Side-chain replacements in a minibinder against a bacterial ABM domain-containing protein

The starting design was a 92-residue minibinder modelled against a bacterial ABM domain-containing protein. Its fourth helix lay across a largely helical part of the target, with the third and fifth helices also making contact.

Target sequence: MSCSVTSVFTFKIESTFDEWAAIFDSAEADKRHSEFDIKPLFRGVSKEDPQKVIVIHQAPEGNVQKFVEANGDWMATHRVDLSTMEESSWTSSATTESCCD

Starting design: GVRLSAAEKAKMRALLDKIEATDDFTEVDSLSERERLVIMRLIRREYERAREALKAAKGDEAVYAKAYRILFVIALRVGGSNASRWFRLAGQ

A model of the two together, with the target as the first chain:
């Protein structure tokens, strides 16, 4: 089992937050994410910009990349402006020995 | 920016066409930093053209979705923990 990574994405959307969230919170989204062991920890909208979104996921290392490879066409339906996307990846430990076994 | 030779641009154009036809991203993992910049600029421009066409009601959603996916995949493969940098460079 790979070590878990917490991924933080911020981006702007070209729809309303409610429209984006309807897709993100859908049963189809849950199914697609669960197939890659991706756990949605948080999703929210900026208090200052109603079209700026944050998503926080936890998944085995590499699985977010695999998800994007398998589901990118579907992800395009969320109308995210990729030029605004920022990503960071976080682990609970600086070494592999302490992150999962 | 970076001054790039016509040969470098042609090579990366050909690679991007191959990716679009075969969905095989493996060669992306071995690109030099100059090659990463070139391929990111090429796919970013395709994404922006498709995005603008869709906004103008002249676009094809499948063309947009394909460019979206390829841009995102390449950015993650070339950027690793620094993918945000490549998204920003592609947006320049």
């Amino acid at each position: 089992m790979s070590c878990s990574v917490t991924s933080v994405f911020t981006f702007k959307i070209e729809s309303t937050f409610d429209e984006w969230a309807a897709i993100f919170d859908s049963a189809e989204a849950d199914k697609r994410h669960s197939e890659f062991d991706i756990k949605p920890l948080f999703r929210g909208v900026s208090k200052e910009d109603p079209q700026k979104v944050i998503v926080i996921h936890q998944a085995p290392e590499g699985n977010v990349q695999k998800f994007v490879e398998a589901n990118g066409d579907w992800m395009a339906t969320h109308r995210v402006d990729l030029s605004t996307m920022e990503e960071s990846s976080w682990t609970s430990s600086a070494t592999t020995e302490s992150c999962c076994d | 920016g970076v001054r790039l030779s016509a040969a470098e641009k042609a090579k990366m154009r050909a690679l991007l066409d191959k990716i679009e036809a075969t969905d095989d991203f493996t060669e992306v993992d071995s690109l030099s930093e100059r090659e990463r910049l070139v391929i990111m600029r090429l796919i970013r421009r395709e994404y922006e053209r498709a995005r603008e066409a869709l906004k103008a009601a002249k676009g094809d959603e499948a063309v947009y979705a394909k460019a979206y996916r390829i841009l995102f995949v390449i950015a993650l493969r070339v950027g690793g923990s620094n993918a945000s940098r490549w998204f920003r460079l592609a947006g320049q």

All structures and binding effects described here were computed, and however plausible, none was measured.

The binder's Tyr68 and Phe72 rested on a hydrophobic patch around target Met75 and Leu82. Binder Arg51 formed salt bridges with target Glu14 and Asp81, and binder Arg77 with target Glu69. Each step altered the best design so far, called the template. Below, target residues are marked as such, and all others belong to the binder.

Step 1 combined Tyr64Gln and Tyr68Leu, and the predicted affinity trailed far behind the template's. In the fourth helix, Tyr64 had leaned on target Ala76, while Tyr68 had covered target Met75, Ala76, Val80 and Leu82. The variant could not be placed reliably, which suggested that at least one ring was needed to seat the helix.

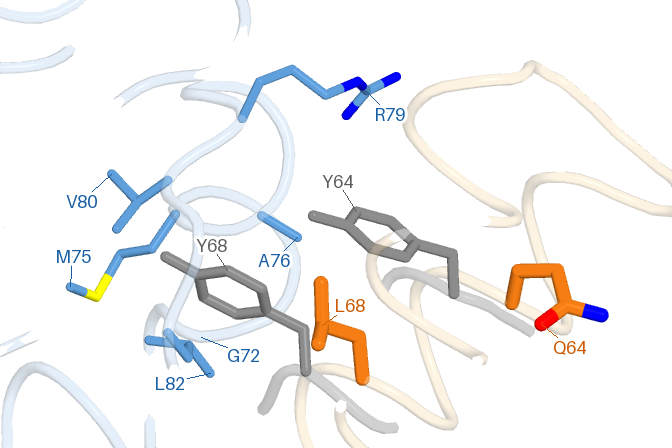
Tyr68Leu and Tyr64Gln laid onto the template's pose, with old side chains gray, new ones orange, and target residues including Met75, Ala76 and Leu82 blue. These views use one predicted model apiece and draw its polar contacts as dashes; some don't hold up in repeat predictions, and the text doesn't count them.

In step 2, the variant with Ala65His and Ser81Lys was impaired in modelled binding. Ala65 had sat against target Asp73, whereas the bulkier histidine met target Ala76. In a loop, Ser81 had grazed target Glu87, and lysine found no lasting partner. Either change could have been responsible.

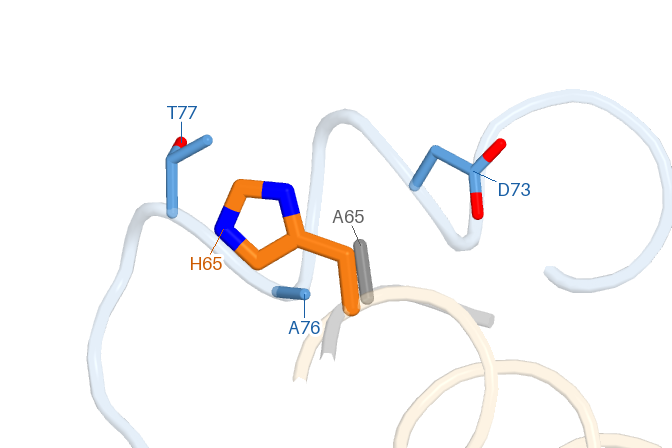
Ala65His beside target Asp73, Ala76 and Thr77.

Swapping in Phe87Gly and Arg88His at step 3 left the design a roughly equal binder by prediction, and the template was kept. The fifth helix lost the packing of Phe87 against target Leu82 and Met85, and the faint touch of Arg88 on target Glu86. Among other shifts, Glu48 no longer lay near the like-charged target Asp81. That relief may have offset the losses, or the ring may have contributed little.

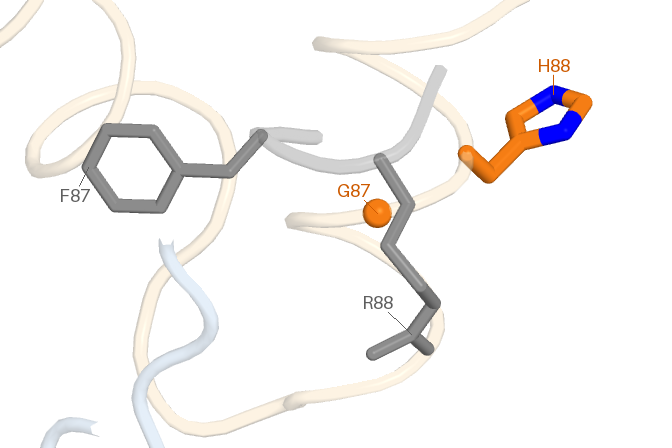
Phe87Gly and Arg88His, with the old binder laid onto the new pose.

Step 4, Lys66Ile with Arg77Ile, was predicted to make a far looser binder, and gave no dependable complex. Both sites lay in the fourth helix. Lys66 had only brushed target Asp73, so the likelier cause was losing the salt bridge from Arg77 to target Glu69, which isoleucine cannot form.

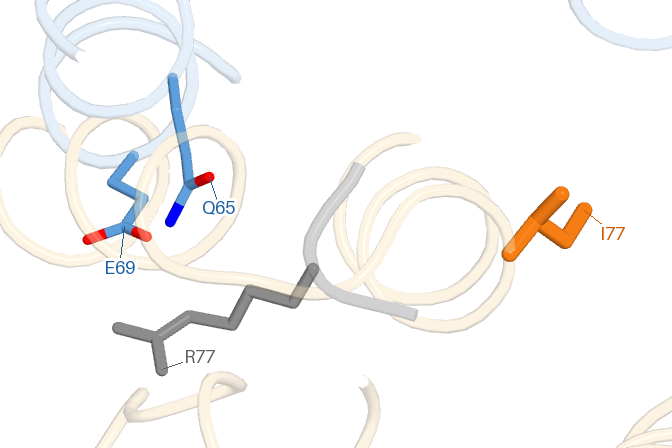
Arg77Ile laid onto the template's pose, near target Gln65 and Glu69.

In step 5, Leu71Ala and Phe72Gln were together computed to be beneficial for binding, and the variant became the template. Leu71 had packed against target Leu82, which alanine scarcely reached. Gln72 kept target Val68 and Leu82 but gave up the ring's contacts with target Phe9, Met75 and Met85. Neighbouring residues also lost contacts, while Leu54 and Tyr64 gained packing on target Arg79, and Arg51 on target Glu14. The smaller side chains may have let the binder settle differently, since the local contacts alone did not explain the gain.

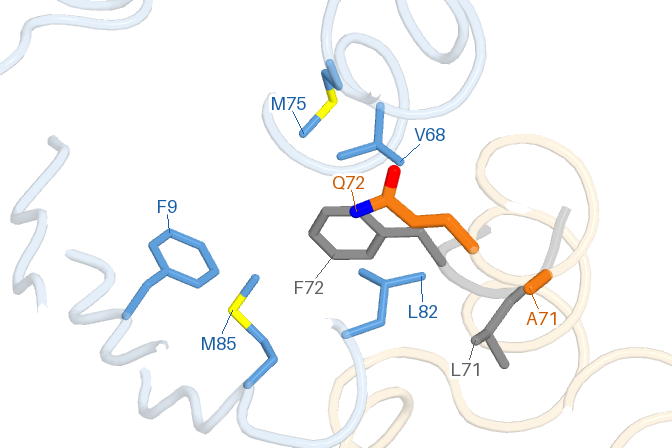
Phe72Gln and Leu71Ala with target Phe9, Val68, Met75, Leu82 and Met85.

The affinity expected from Tyr64Leu and Tyr68Leu, in step 6, fell far short of the new template's. The tyrosines had spanned the target surface from Met75 to Leu82, and with leucines no trustworthy pose emerged. Hydrophobicity alone was apparently insufficient, perhaps because leucine lacks a ring's reach and flat face.

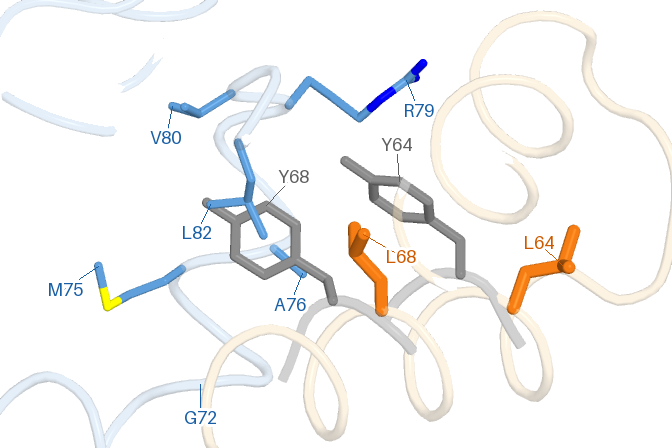
Tyr68Leu and Tyr64Leu laid onto the template's pose, near target Met75, Ala76, Arg79 and Leu82.

With Tyr68Lys and Phe87Met in step 7, predicted binding was severely impaired, and the binder's position became uncertain. Phe87 had been touching target Leu82 and Ser83, but its removal had been tolerated earlier. Suspicion therefore fell on Lys68, a flexible, charged side chain where a ring had covered nonpolar surface.

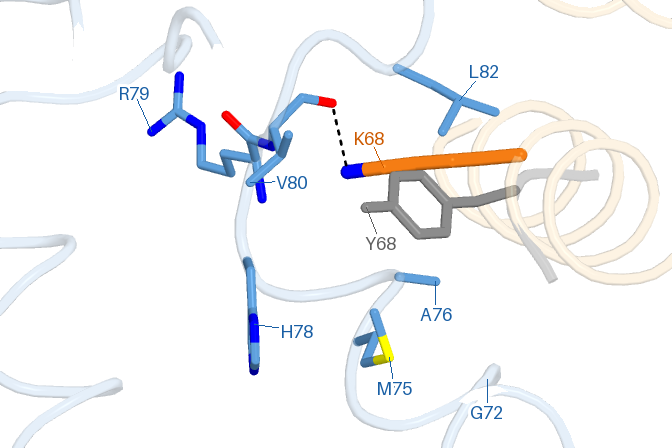
Tyr68Lys among target Met75, Ala76, Val80 and Leu82.

Putting in Tyr68Leu and Phe87Met at step 8 left a much weaker binder in the model, again without a reliable pose. This differed from the previous variant only in having an uncharged residue at position 68, so lysine's charge was unlikely to be the whole explanation. Losing the ring's packing fitted both results.

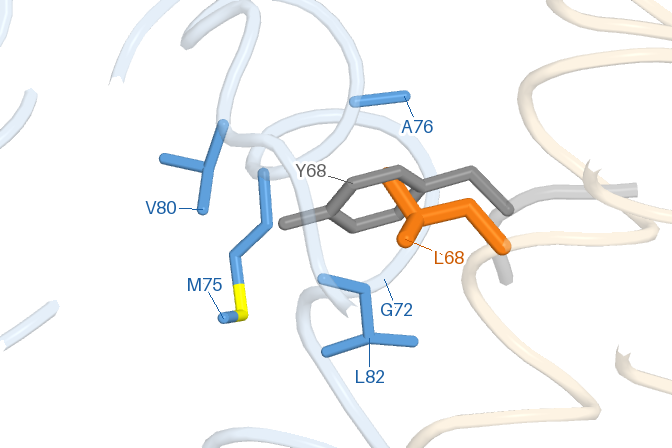
Tyr68Leu facing target Gly72, Met75, Ala76, Val80 and Leu82.

In step 9, Ala83Val and Ser84Leu made the binder looser by prediction. Position 83 hardly met target Glu87 in either form. Ser84, in the fifth helix, had hydrogen bonded to that strand residue and packed against target Met85. Leucine lay against target Met85 and Glu86 without the hydrogen bonding, probably a poor exchange beside a strand offering polar partners.

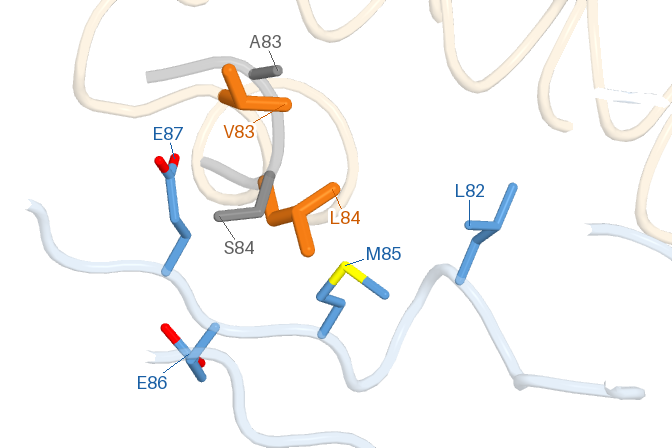
Ser84Leu and Ala83Val next to target Met85, Glu86 and Glu87.

Leu54Asn with Arg77Gln, step 10, was predicted to be highly detrimental to binding. In the third helix, Asn54 lost leucine's packing on target Arg79, although Glu61 gained a salt bridge to that residue. Gln77 still reached target Glu69, but through a hydrogen bond in place of the salt bridge. Together with step 4, this hinted that the charge mattered, though the loss of Leu54 may also have counted.

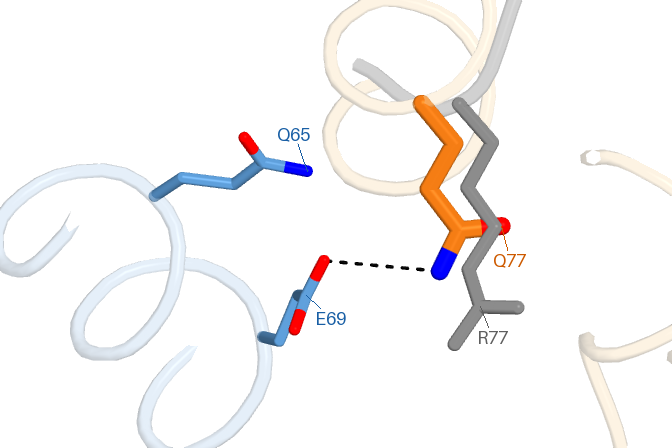
Arg77Gln with target Gln65 and Glu69.

Step 11 brought Arg44Tyr and Ala53Arg to the third helix, and the computed affinity trailed the template's. Tyrosine packed against target Ser83, which Arg44 had only skimmed, while Phe87 lost its contact with that serine. Position 53 had no steady target partner before or after. These contacts did not clearly explain the decline.

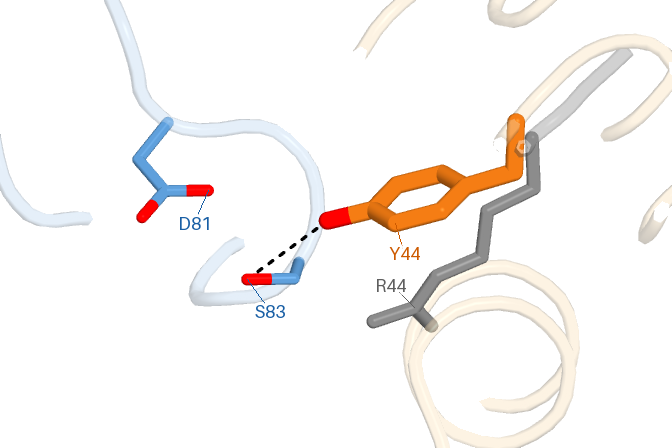
Arg44Tyr near target Asp81 and Ser83.

The step 12 variant, carrying Lys55Asn and Val73Lys, was impaired in predicted binding. Asn55 hydrogen bonded to target Glu14 and Arg79, which Lys55 had barely reached, and Gln72 gained contact with target Met75. Lys73 lay against target Glu69 as valine had, without forming a salt bridge. The contacts looked favorable and left the result unexplained.

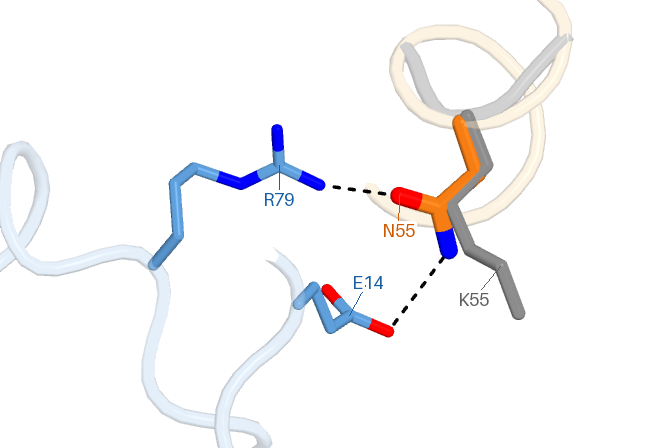
Lys55Asn with target Glu14 and Arg79.

Introducing Leu54Arg and Tyr68Trp in step 13 was expected to leave a weaker binder. Tryptophan retained tyrosine's packing partners and hydrogen bonded to the backbone of target Val80, while Tyr47 lost its own bond there. Arg54 still lay against target Arg79 but brought like charges together, and Tyr64 lost touch with that target residue. Repulsion, the larger ring or both may have been the cause.

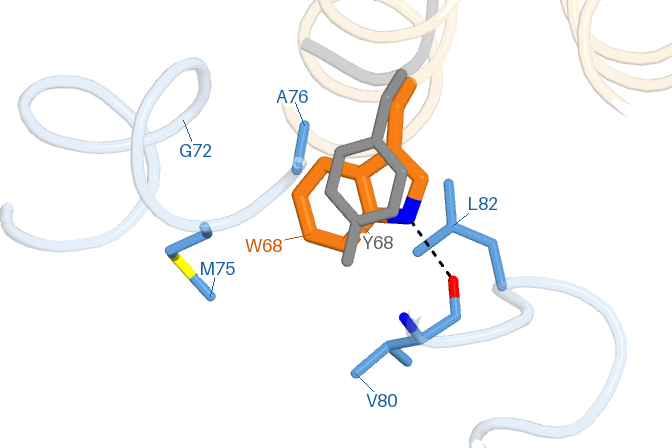
Tyr68Trp amid target Met75, Ala76, Val80 and Leu82.

In step 14, Arg44Met and Gln72Tyr made the binder tighter by prediction, and both were carried into the template. Met44 packed against target Ser83, which arginine had merely grazed. Tyr72 kept target Val68 and Leu82 and recovered target Met75 and Met85. Nearby, Ala65 and Val73 regained packing, and Arg69 traded a salt bridge with target Asp73 for a hydrogen bond to the backbone of target Glu69. A ring may have fitted the patch better with the small Ala71 beside it, but neither replacement was tested alone.

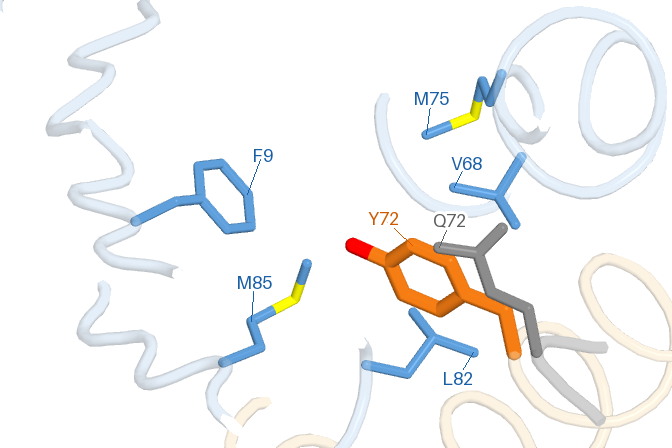
Gln72Tyr with target Phe9, Val68, Met75, Leu82 and Met85.

Tyr68Phe and Phe87Leu, in step 15, were modelled as about neutral for binding, so the template stood. Phe68 covered the same target residues as tyrosine, suggesting that the ring mattered more than its hydroxyl. Leu87 held on to target Leu82 but not target Met85, and Arg88 gained packing on target Glu86.

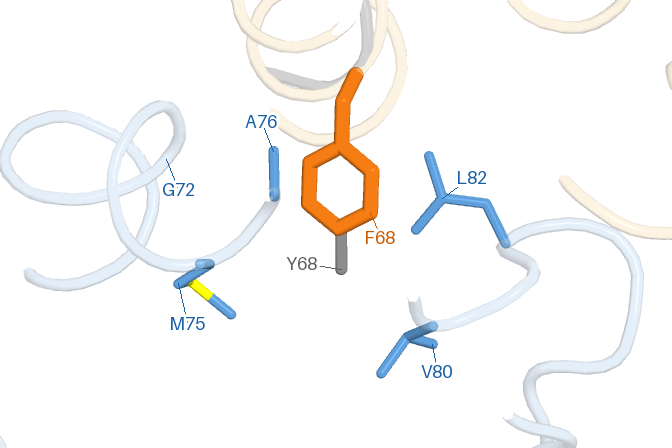
Tyr68Phe beside target Met75, Ala76, Val80 and Leu82.

In step 16, the predicted affinity with Tyr68Leu and Arg69Ile lay far below the template's, and no convincing pose was found. Arg69 had rested on target Gly72 and bonded to the backbone of target Glu69. Its loss may have contributed, but the result resembled that of every other variant lacking a ring at position 68.

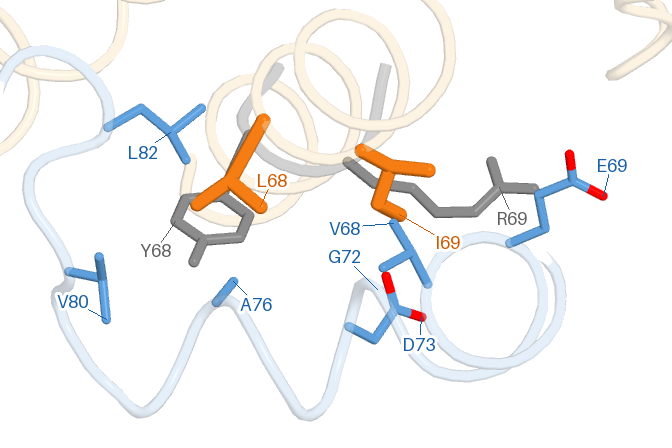
Tyr68Leu and Arg69Ile near target Glu69, Gly72, Ala76 and Leu82.

The best design overall came from step 14 and was predicted to bind far better than the start, with a confidently modelled interface. It differed from the start by Arg44Met, Leu71Ala and Phe72Tyr.

Final design: GVRLSAAEKAKMRALLDKIEATDDFTEVDSLSERERLVIMRLIMREYERAREALKAAKGDEAVYAKAYRIAYVIALRVGGSNASRWFRLAGQ

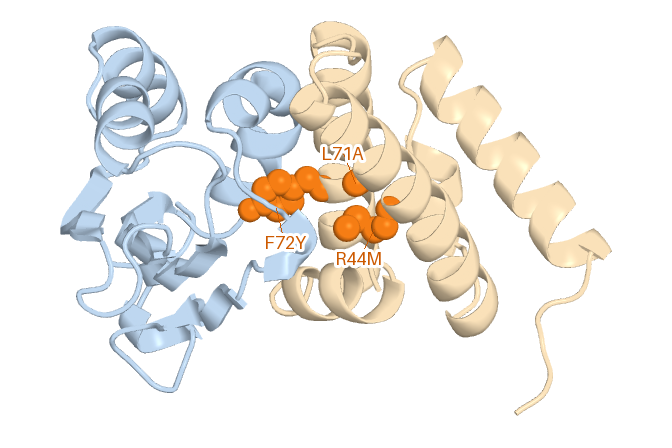
The whole final complex, with the target pale blue, the binder pale orange, and side chains that differ from the start as orange spheres.

The predictions favored a binder whose fourth helix covered target Met75, Ala76, Val80 and Leu82 with tyrosine or phenylalanine at position 68. Every variant with leucine or lysine there fared far worse, although each carried a second replacement. The best combination added Tyr72 over the adjoining hydrophobic surface, a small Ala71, and Met44 against target Ser83, with their individual contributions unresolved.

Around that core, the predictions favored keeping a positive Arg77 opposite target Glu69, Leu54 and Tyr64 against target Arg79, and a small, polar Ser84 beside target Glu87. Tyr47 and Arg51 supplied further polar contacts but were never varied, while position 87 tolerated smaller residues. The changes to avoid appeared to be removing the ring at 68, neutralizing 77, placing positive charge beside target Arg79, and trading the hydrogen bonding at 84 for bulk.